Interviewer: One aspartate stands out at this site, held by hydrogen bonds from both a serine and a tyrosine of the starting nanobody. It belongs to our target, a bAvd-like domain-containing protein from the unclassified Parcubacteria group.

The target sequence is: MLDYADLVIFQKTYDLTLRMYPVISRFPKNQRYVLGQRIENILVSMILDIVEINKERGRDRSIKMKVLSDNLDDLKVLVRLAKDLRFISIKKYAIFIEKISEIGKLLGGWQKTLI

The starting nanobody is: QVQLQESGGGLVQAGGSLTLSCAVSGLTSSIGYLGWFRQAPGKEREFVAAINVLGGSTYYTDSVKGRFTISRDNAKNTVFLQMNSLKPEDTAVYYCAALEYLFGAGIHGKDKYAYWGQGTQVTVSS

Backbone model:
Amino acid sequence: MLDYADLVIFQKTYDLTLRMYPVISRFPKNQRYVLGQRIENILVSMILDIVEINKERGRDRSIKMKVLSDNLDDLKVLVRLAKDLRFISIKKYAIFIEKISEIGKLLGGWQKTLI
Amino acid sequence: QVQLQESGGGLVQAGGSLTLSCAVSGLTSSIGYLGWFRQAPGKEREFVAAINVLGGSTYYTDSVKGRFTISRDNAKNTVFLQMNSLKPEDTAVYYCAALEYLFGAGIHGKDKYAYWGQGTQVTVSS
Repeated sequence: MLDYADLVIFQKTYDLTLRMYPVISRFPKNQRYVLGQRIENILVSMILDIVEINKERGRDRSIKMKVLSDNLDDLKVLVRLAKDLRFISIKKYAIFIEKISEIGKLLGGWQKTLI
Repeated sequence: QVQLQESGGGLVQAGGSLTLSCAVSGLTSSIGYLGWFRQAPGKEREFVAAINVLGGSTYYTDSVKGRFTISRDNAKNTVFLQMNSLKPEDTAVYYCAALEYLFGAGIHGKDKYAYWGQGTQVTVSS
């Protein structure tokens, strides 16, 4: 079993977090506490979810992967909202959505290793 | 401070239905999930159901799937557990609990939940 730091899904999720945090820090002050903080919480939770999934060898792994998948879906919605509110540019939105979609494909591949 | 107060417990016959409510106050953006646990006499507190407060995704332990439904009224900050087709095995004290997003992979484990209600008794007679 690979260490979590060797997993491509971890590396991509960690990189996305590093790229998004500075962008969120520039949200309008009151939206940073509402929308920004929610996005930050999801990003960090996904990193920790991957660590926990990598430790899991039983049926709980599929539950944990569902939690991660649901967090990815929620993140897409919130990033779109940030774009629609003009807190991020259309260009940054496209980059973030592409990275989120890539993580989703990696999760799908990771789920197949359970079979 | 996150505060949770359960209500709606009681005595019900097997096959019957009951709705539990949990009034929630003090939610912060770090809280990602609201859930229900139960504890039968002499047993450990066990996961029943949870709901993601943002996207509304639901999670259930296998023994309650198809019989129990967790839901949330965002306007009133209330979480519900609709319990149908109740069995004597469902007899327990039911607890409402809150989990931070950081611990989402631990959604089924009592040890990750930091906030708990006082509990409400559900008794299912045969």

How do they meet?

Designer: Every complex here is a computer prediction, and every verdict on binding comes from assessing those models, not from measurement. Counting sequentially along each chain, with no antibody numbering scheme, that aspartate is the target's D70. It lies on a helical face mixing charged residues with hydrophobic ones such as V44, L48 and V67. All three nanobody loops, CDR1, CDR2 and CDR3, reach this face.

Interviewer: The nanobody's S57, in CDR2, rests against D70 and hydrogen-bonds to it. Is S57D an upgrade or a downgrade?

Designer: A predicted downgrade, with no reliable placement on the target. Aspartate probably replaces a hydrogen-bond donor with a negative charge that D70 repels.

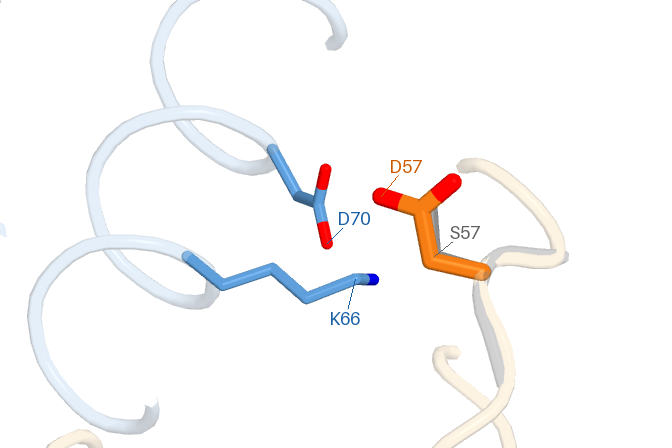
S57D overlaid on the earlier pose near target K66 and D70, with the old side chain gray, the new one orange and target residues blue. Here and below, any dashes link polar atoms that lie close in one sampled model; the text goes by what most predictions agree on, which may be fewer bonds.

Interviewer: In CDR3, L102 lies against the target's V44 and L48. Would L102G outcompete the starting design?

Designer: No, it would plausibly lose, and its docking is uncertain. Glycine has no side chain to cover that hydrophobic patch, and may also loosen the loop.

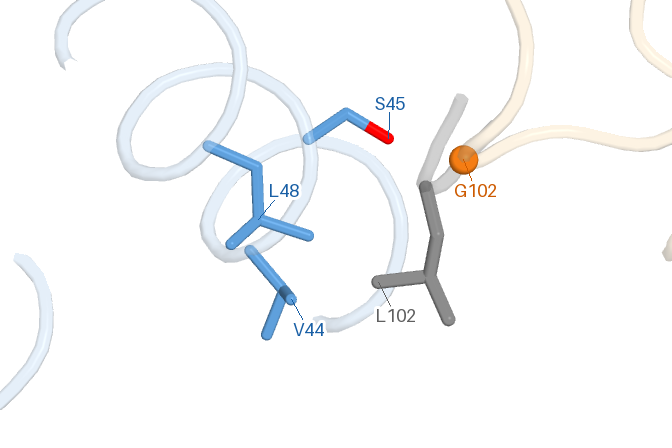
L102G beside target V44, S45 and L48.

Interviewer: Its neighbour Y101 leans on the target's N41. How does Y101S alter recognition?

Designer: Predicted recognition worsens, and no convincing complex emerges. Serine keeps a hydroxyl but loses the ring, which suggests that the broad aromatic surface matters.

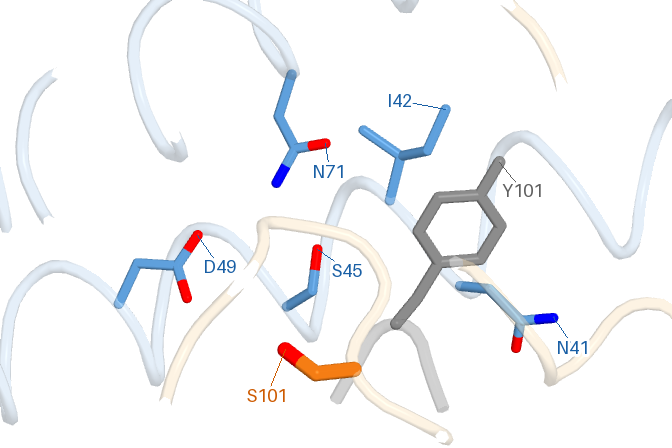
Y101S overlaid on the earlier pose near target N41, S45 and N71.

Interviewer: In CDR2, N52 hydrogen-bonds to the target's D74, while L54 touches D74 and L78. What do N52D, L54S and Y101R, which replaces the ring against N41, do together?

Designer: They weaken predicted binding and leave the pose in doubt. An aspartate facing D74 could be repelled, and two bulky contacts change as well, so no single mutation can take the blame.

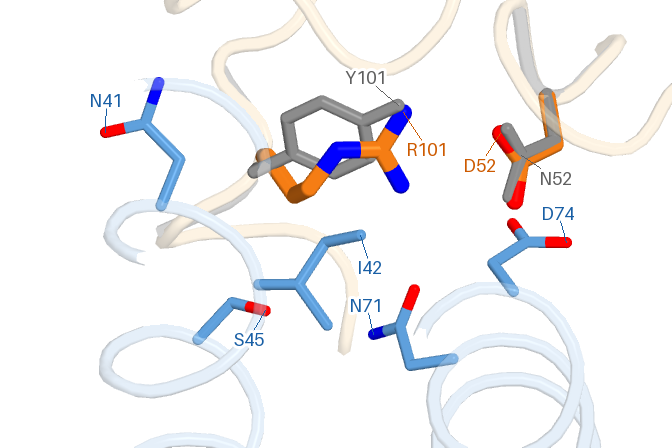
Y101R and N52D overlaid on the earlier pose near target N41, N71 and D74.

Interviewer: A105, in CDR3, nestles against the target's D49, E52 and K64, with a backbone hydrogen bond to D49. Upgrade or downgrade for A105E?

Designer: A downgrade in the models, which cannot place it with confidence. Glutamate may be too long for this close approach, and it brings negative charge toward two acidic residues.

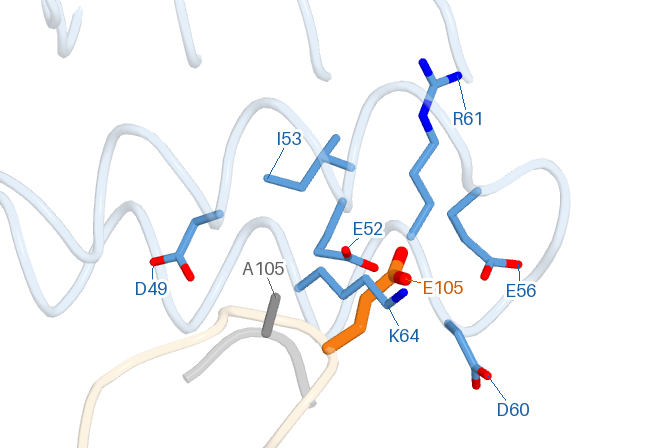
A105E overlaid on the earlier pose near target D49, E52 and K64.

Interviewer: Take L54S alone, changing the leucine against D74 and L78. Would it outcompete the best design so far, still the starting one?

Designer: It is expected to lose, with no dependable binding position. In this setting, serine apparently cannot make up for the leucine's packing.

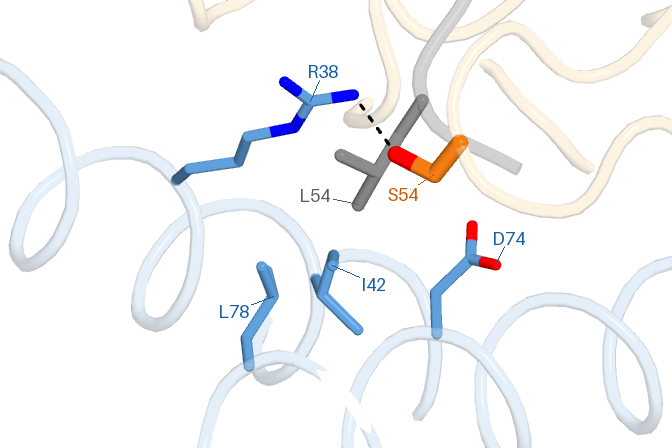
L54S beside target R38, D74 and L78.

Interviewer: S29, in CDR1, hydrogen-bonds to the target's Q37 and, through its backbone, to N41. Combine S29D with L102Y at the hydrophobic patch and A105G beside D49. How does recognition change?

Designer: It worsens in the prediction, and the arrangement is uncertain. Tyrosine might crowd the patch, glycine might slacken CDR3, or aspartate might disturb the CDR1 bonds. This variant cannot separate them.

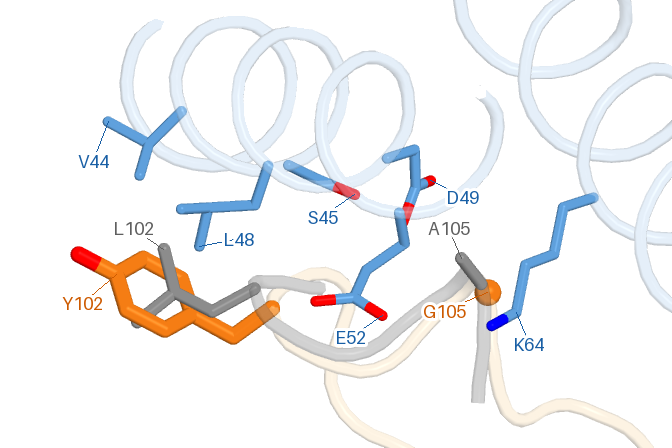
L102Y and A105G beside target V44, L48, D49 and E52.

Interviewer: V53, in CDR2, has no consistent contact with the target. What does V53G do to binding?

Designer: It weakens modelled binding, and no clear pose appears. Contacts don't explain this. Perhaps valine helps shape the loop that presents N52 and L54.

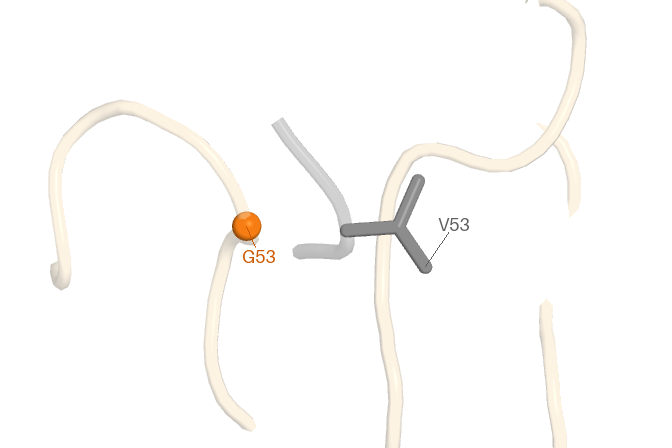
V53G, with no target residue close enough to be drawn.

Interviewer: G104, in CDR3, only grazes the target's D49 and V67. Is G104P an upgrade or a downgrade when joined by L54R near D74 and L78, and Y101T near N41?

Designer: A computed downgrade, without a trustworthy complex. Proline restricts the backbone, threonine removes the ring and arginine replaces hydrophobic packing. Any of these could contribute.

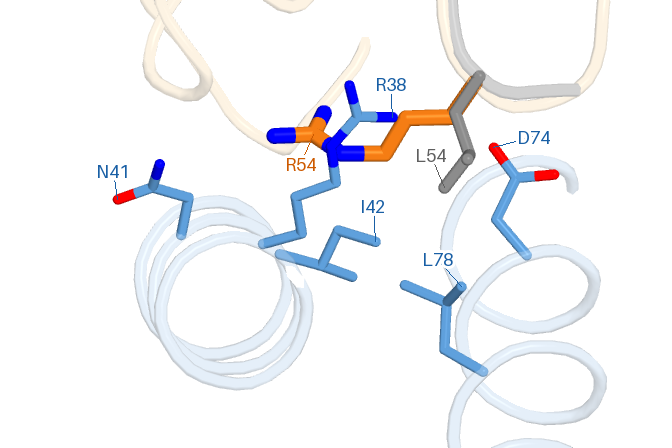
L54R overlaid on the earlier pose near target R38, D74 and L78.

Interviewer: Y59, in CDR2, lies across the target's K66 and V67 and hydrogen-bonds to D70. Would Y59T outcompete the best design so far?

Designer: Plausibly it would lose, since the models rate it lower and cannot settle its position. Threonine is probably too short to cover valine and the lysine's hydrocarbon stem as a ring does.

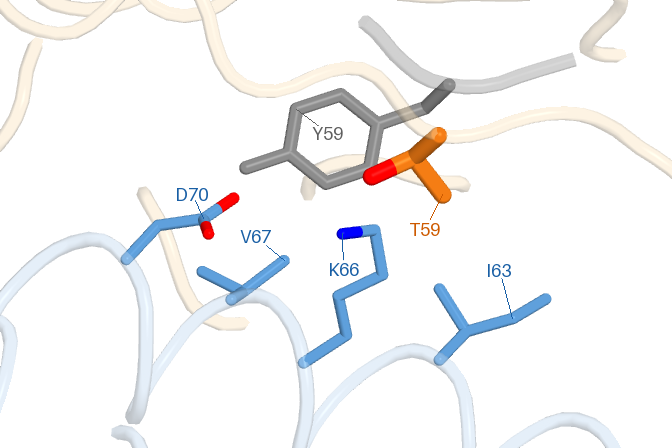
Y59T beside target I63, K66, V67 and D70.

Interviewer: Y101H puts a different ring where tyrosine meets N41. How does that alter recognition?

Designer: Recognition is predicted to worsen, with the docking unresolved. Histidine is smaller and more polar, so aromatic character alone seems insufficient. The starting design still leads.

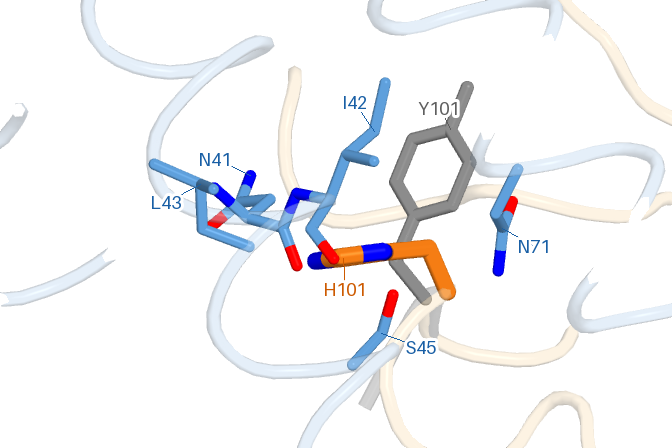
Y101H overlaid on the earlier pose near target N41, S45 and N71.

Interviewer: Y59F changes the residue on K66 and V67 again, removing the hydroxyl that bonds to D70. What does it do to binding?

Designer: It strengthens predicted binding and becomes the best design so far. F59 packs against K66, V67 and D70. The nanobody's Y33 and N52 now hydrogen-bond to D70, and N52 also presses against it, while S57 loses its packing there and H108 loses its packing on the target's D60. The ring seems to be the useful part, since other donors can satisfy D70.

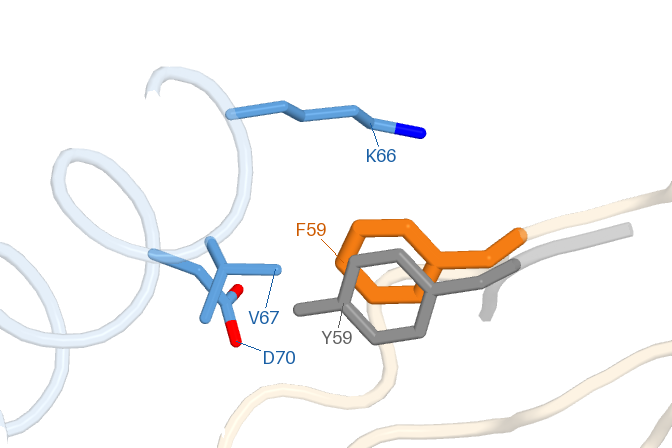
Y59F beside target K66, V67 and D70.

Interviewer: Keeping F59, add T28D, N52S and L102F. T28, in CDR1, just brushes the target's R38, N52 bonds to D70 and D74, and L102 covers V44 and L48. Upgrade or downgrade?

Designer: A large predicted downgrade, with no credible pose. Serine may not span both aspartates, and phenylalanine may fit the patch less well than leucine, but the individual effects are unknown.

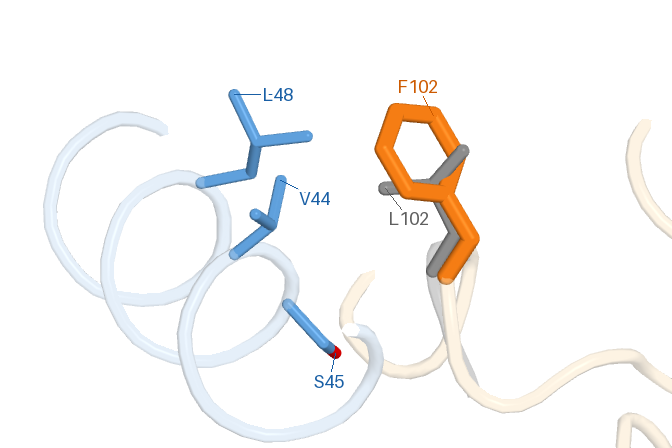
L102F beside target V44, S45 and L48.

Interviewer: With F59 present, L54 still touches D74 and L78. Would L54S outcompete the best design so far in this background?

Designer: No, it is expected to lose by a wide margin, and its placement is again unreliable. F59 apparently does not compensate for the missing leucine.

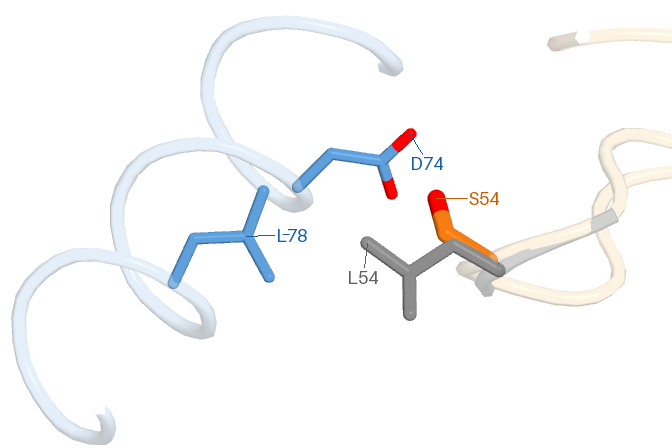
L54S overlaid on the earlier pose near target D74 and L78.

Interviewer: Now combine N52R, L54S and G106N on the F59 design. N52 bonds to both aspartates, L54 meets D74 and L78, and G106, in CDR3, has no regular partner. How does recognition change?

Designer: Predicted recognition improves greatly, and this becomes the best design so far. R52 forms a salt bridge with D74, hydrogen-bonds to the target's N71 and packs against D70, although it comes close to the like-charged R38. S54 hydrogen-bonds to D74, N106 to E52, and the backbone of A105 to K64. Meanwhile, S29 loses its bond to Q37, and Y33 its bonds to D70 and N71.

Interviewer: How does that square with L54S alone?

Designer: Its effect seems to depend on its companions. A small serine may leave room for arginine and join it in holding D74, while N106 adds a donor at another acidic residue. None of the three can be credited individually.

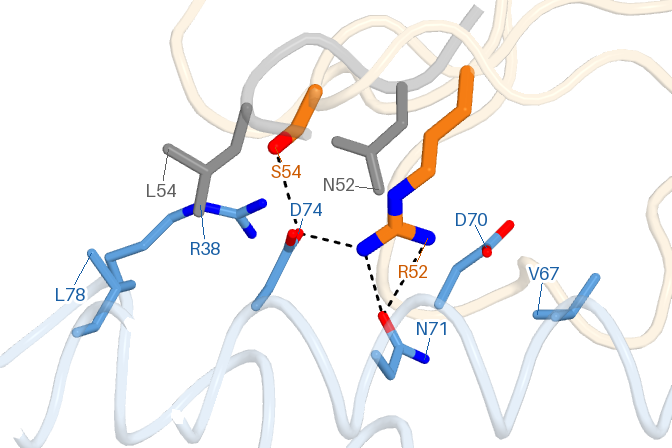
N52R and L54S beside target R38, D70, N71 and D74.

Interviewer: With those three carried forward, Y101 rests on the target's R38 and makes a backbone hydrogen bond to S45. What does Y101W do to binding?

Designer: It strengthens binding in the models, giving a new best design so far. W101 keeps both contacts and also packs against N41. The larger ring probably covers more of the helix, which fits the poorer predictions for serine and histidine here.

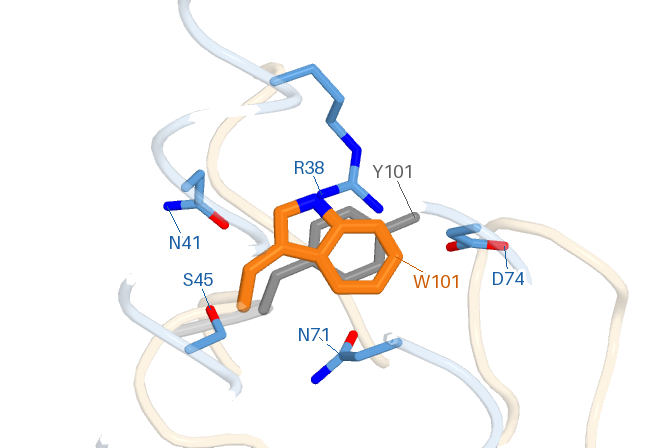
Y101W beside target R38, N41 and S45.

Interviewer: In that design, A105 sits against D49, E52 and K64, with its backbone bonded to K64. Is A105K an upgrade or a downgrade?

Designer: A large downgrade by prediction, with no secure pose. Lysine could in principle pair with the acids, but it would also approach K64. Since glutamate fares worse here too, limited room is a likelier explanation than the sign of the charge.

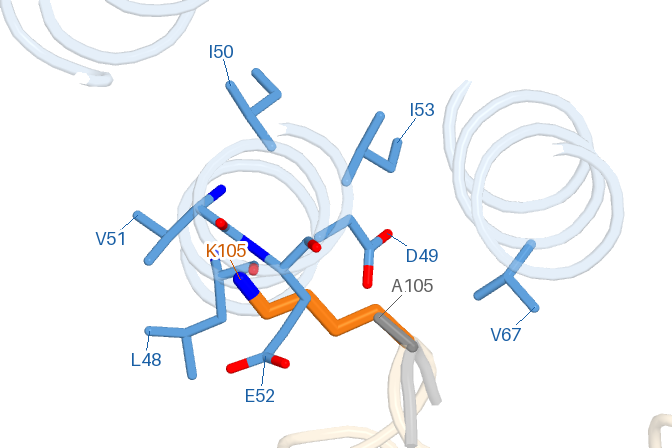
A105K overlaid on the earlier pose near target L48, D49 and E52.

Interviewer: Which design comes out best overall?

Designer: The one carrying N52R, L54S, Y59F, Y101W and G106N. It is predicted to bind far better than the start, with a confidently modelled interface.

Its sequence is: QVQLQESGGGLVQAGGSLTLSCAVSGLTSSIGYLGWFRQAPGKEREFVAAIRVSGGSTFYTDSVKGRFTISRDNAKNTVFLQMNSLKPEDTAVYYCAALEWLFGANIHGKDKYAYWGQGTQVTVSS

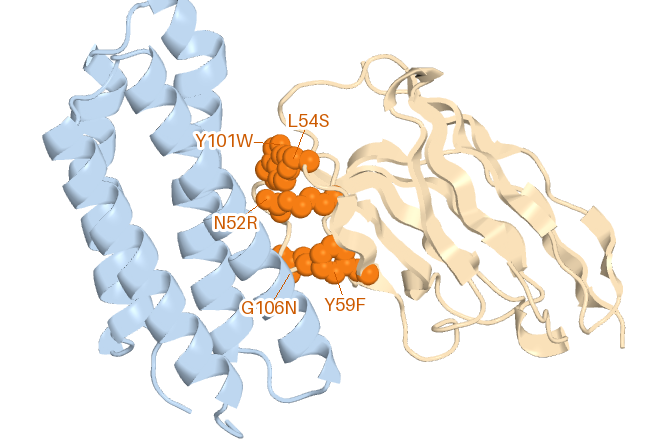
The whole final complex, with the target pale blue, the nanobody pale orange and side chains that differ from the start as orange spheres.

Interviewer: So what does this target want from a binder?

Designer: The predictions favor hydrogen-bond donors and positive charge facing its acidic residues. The nanobody's R52 and S54 hold D74, S57 meets D70, N106 meets E52, and H108 meets D60. The final model also pairs the nanobody's framework D62 with the target's R59, and the backbone of T58 with K66.

Between those polar contacts, they favor well-fitted hydrophobic surfaces: phenylalanine at binder position 59 over K66 and V67, tryptophan at 101 over R38 and N41, and leucine at 102 on V44 and L48. Alanine suits the close approach at 105, and valine is worth keeping at 53, perhaps for loop shape.

They argue against acidic side chains facing the target's aspartates, long charged ones at 105, and smaller ones at 59, 101 or 102. Serine at 54 is favored only in the company of R52 and N106, so those three are best kept together.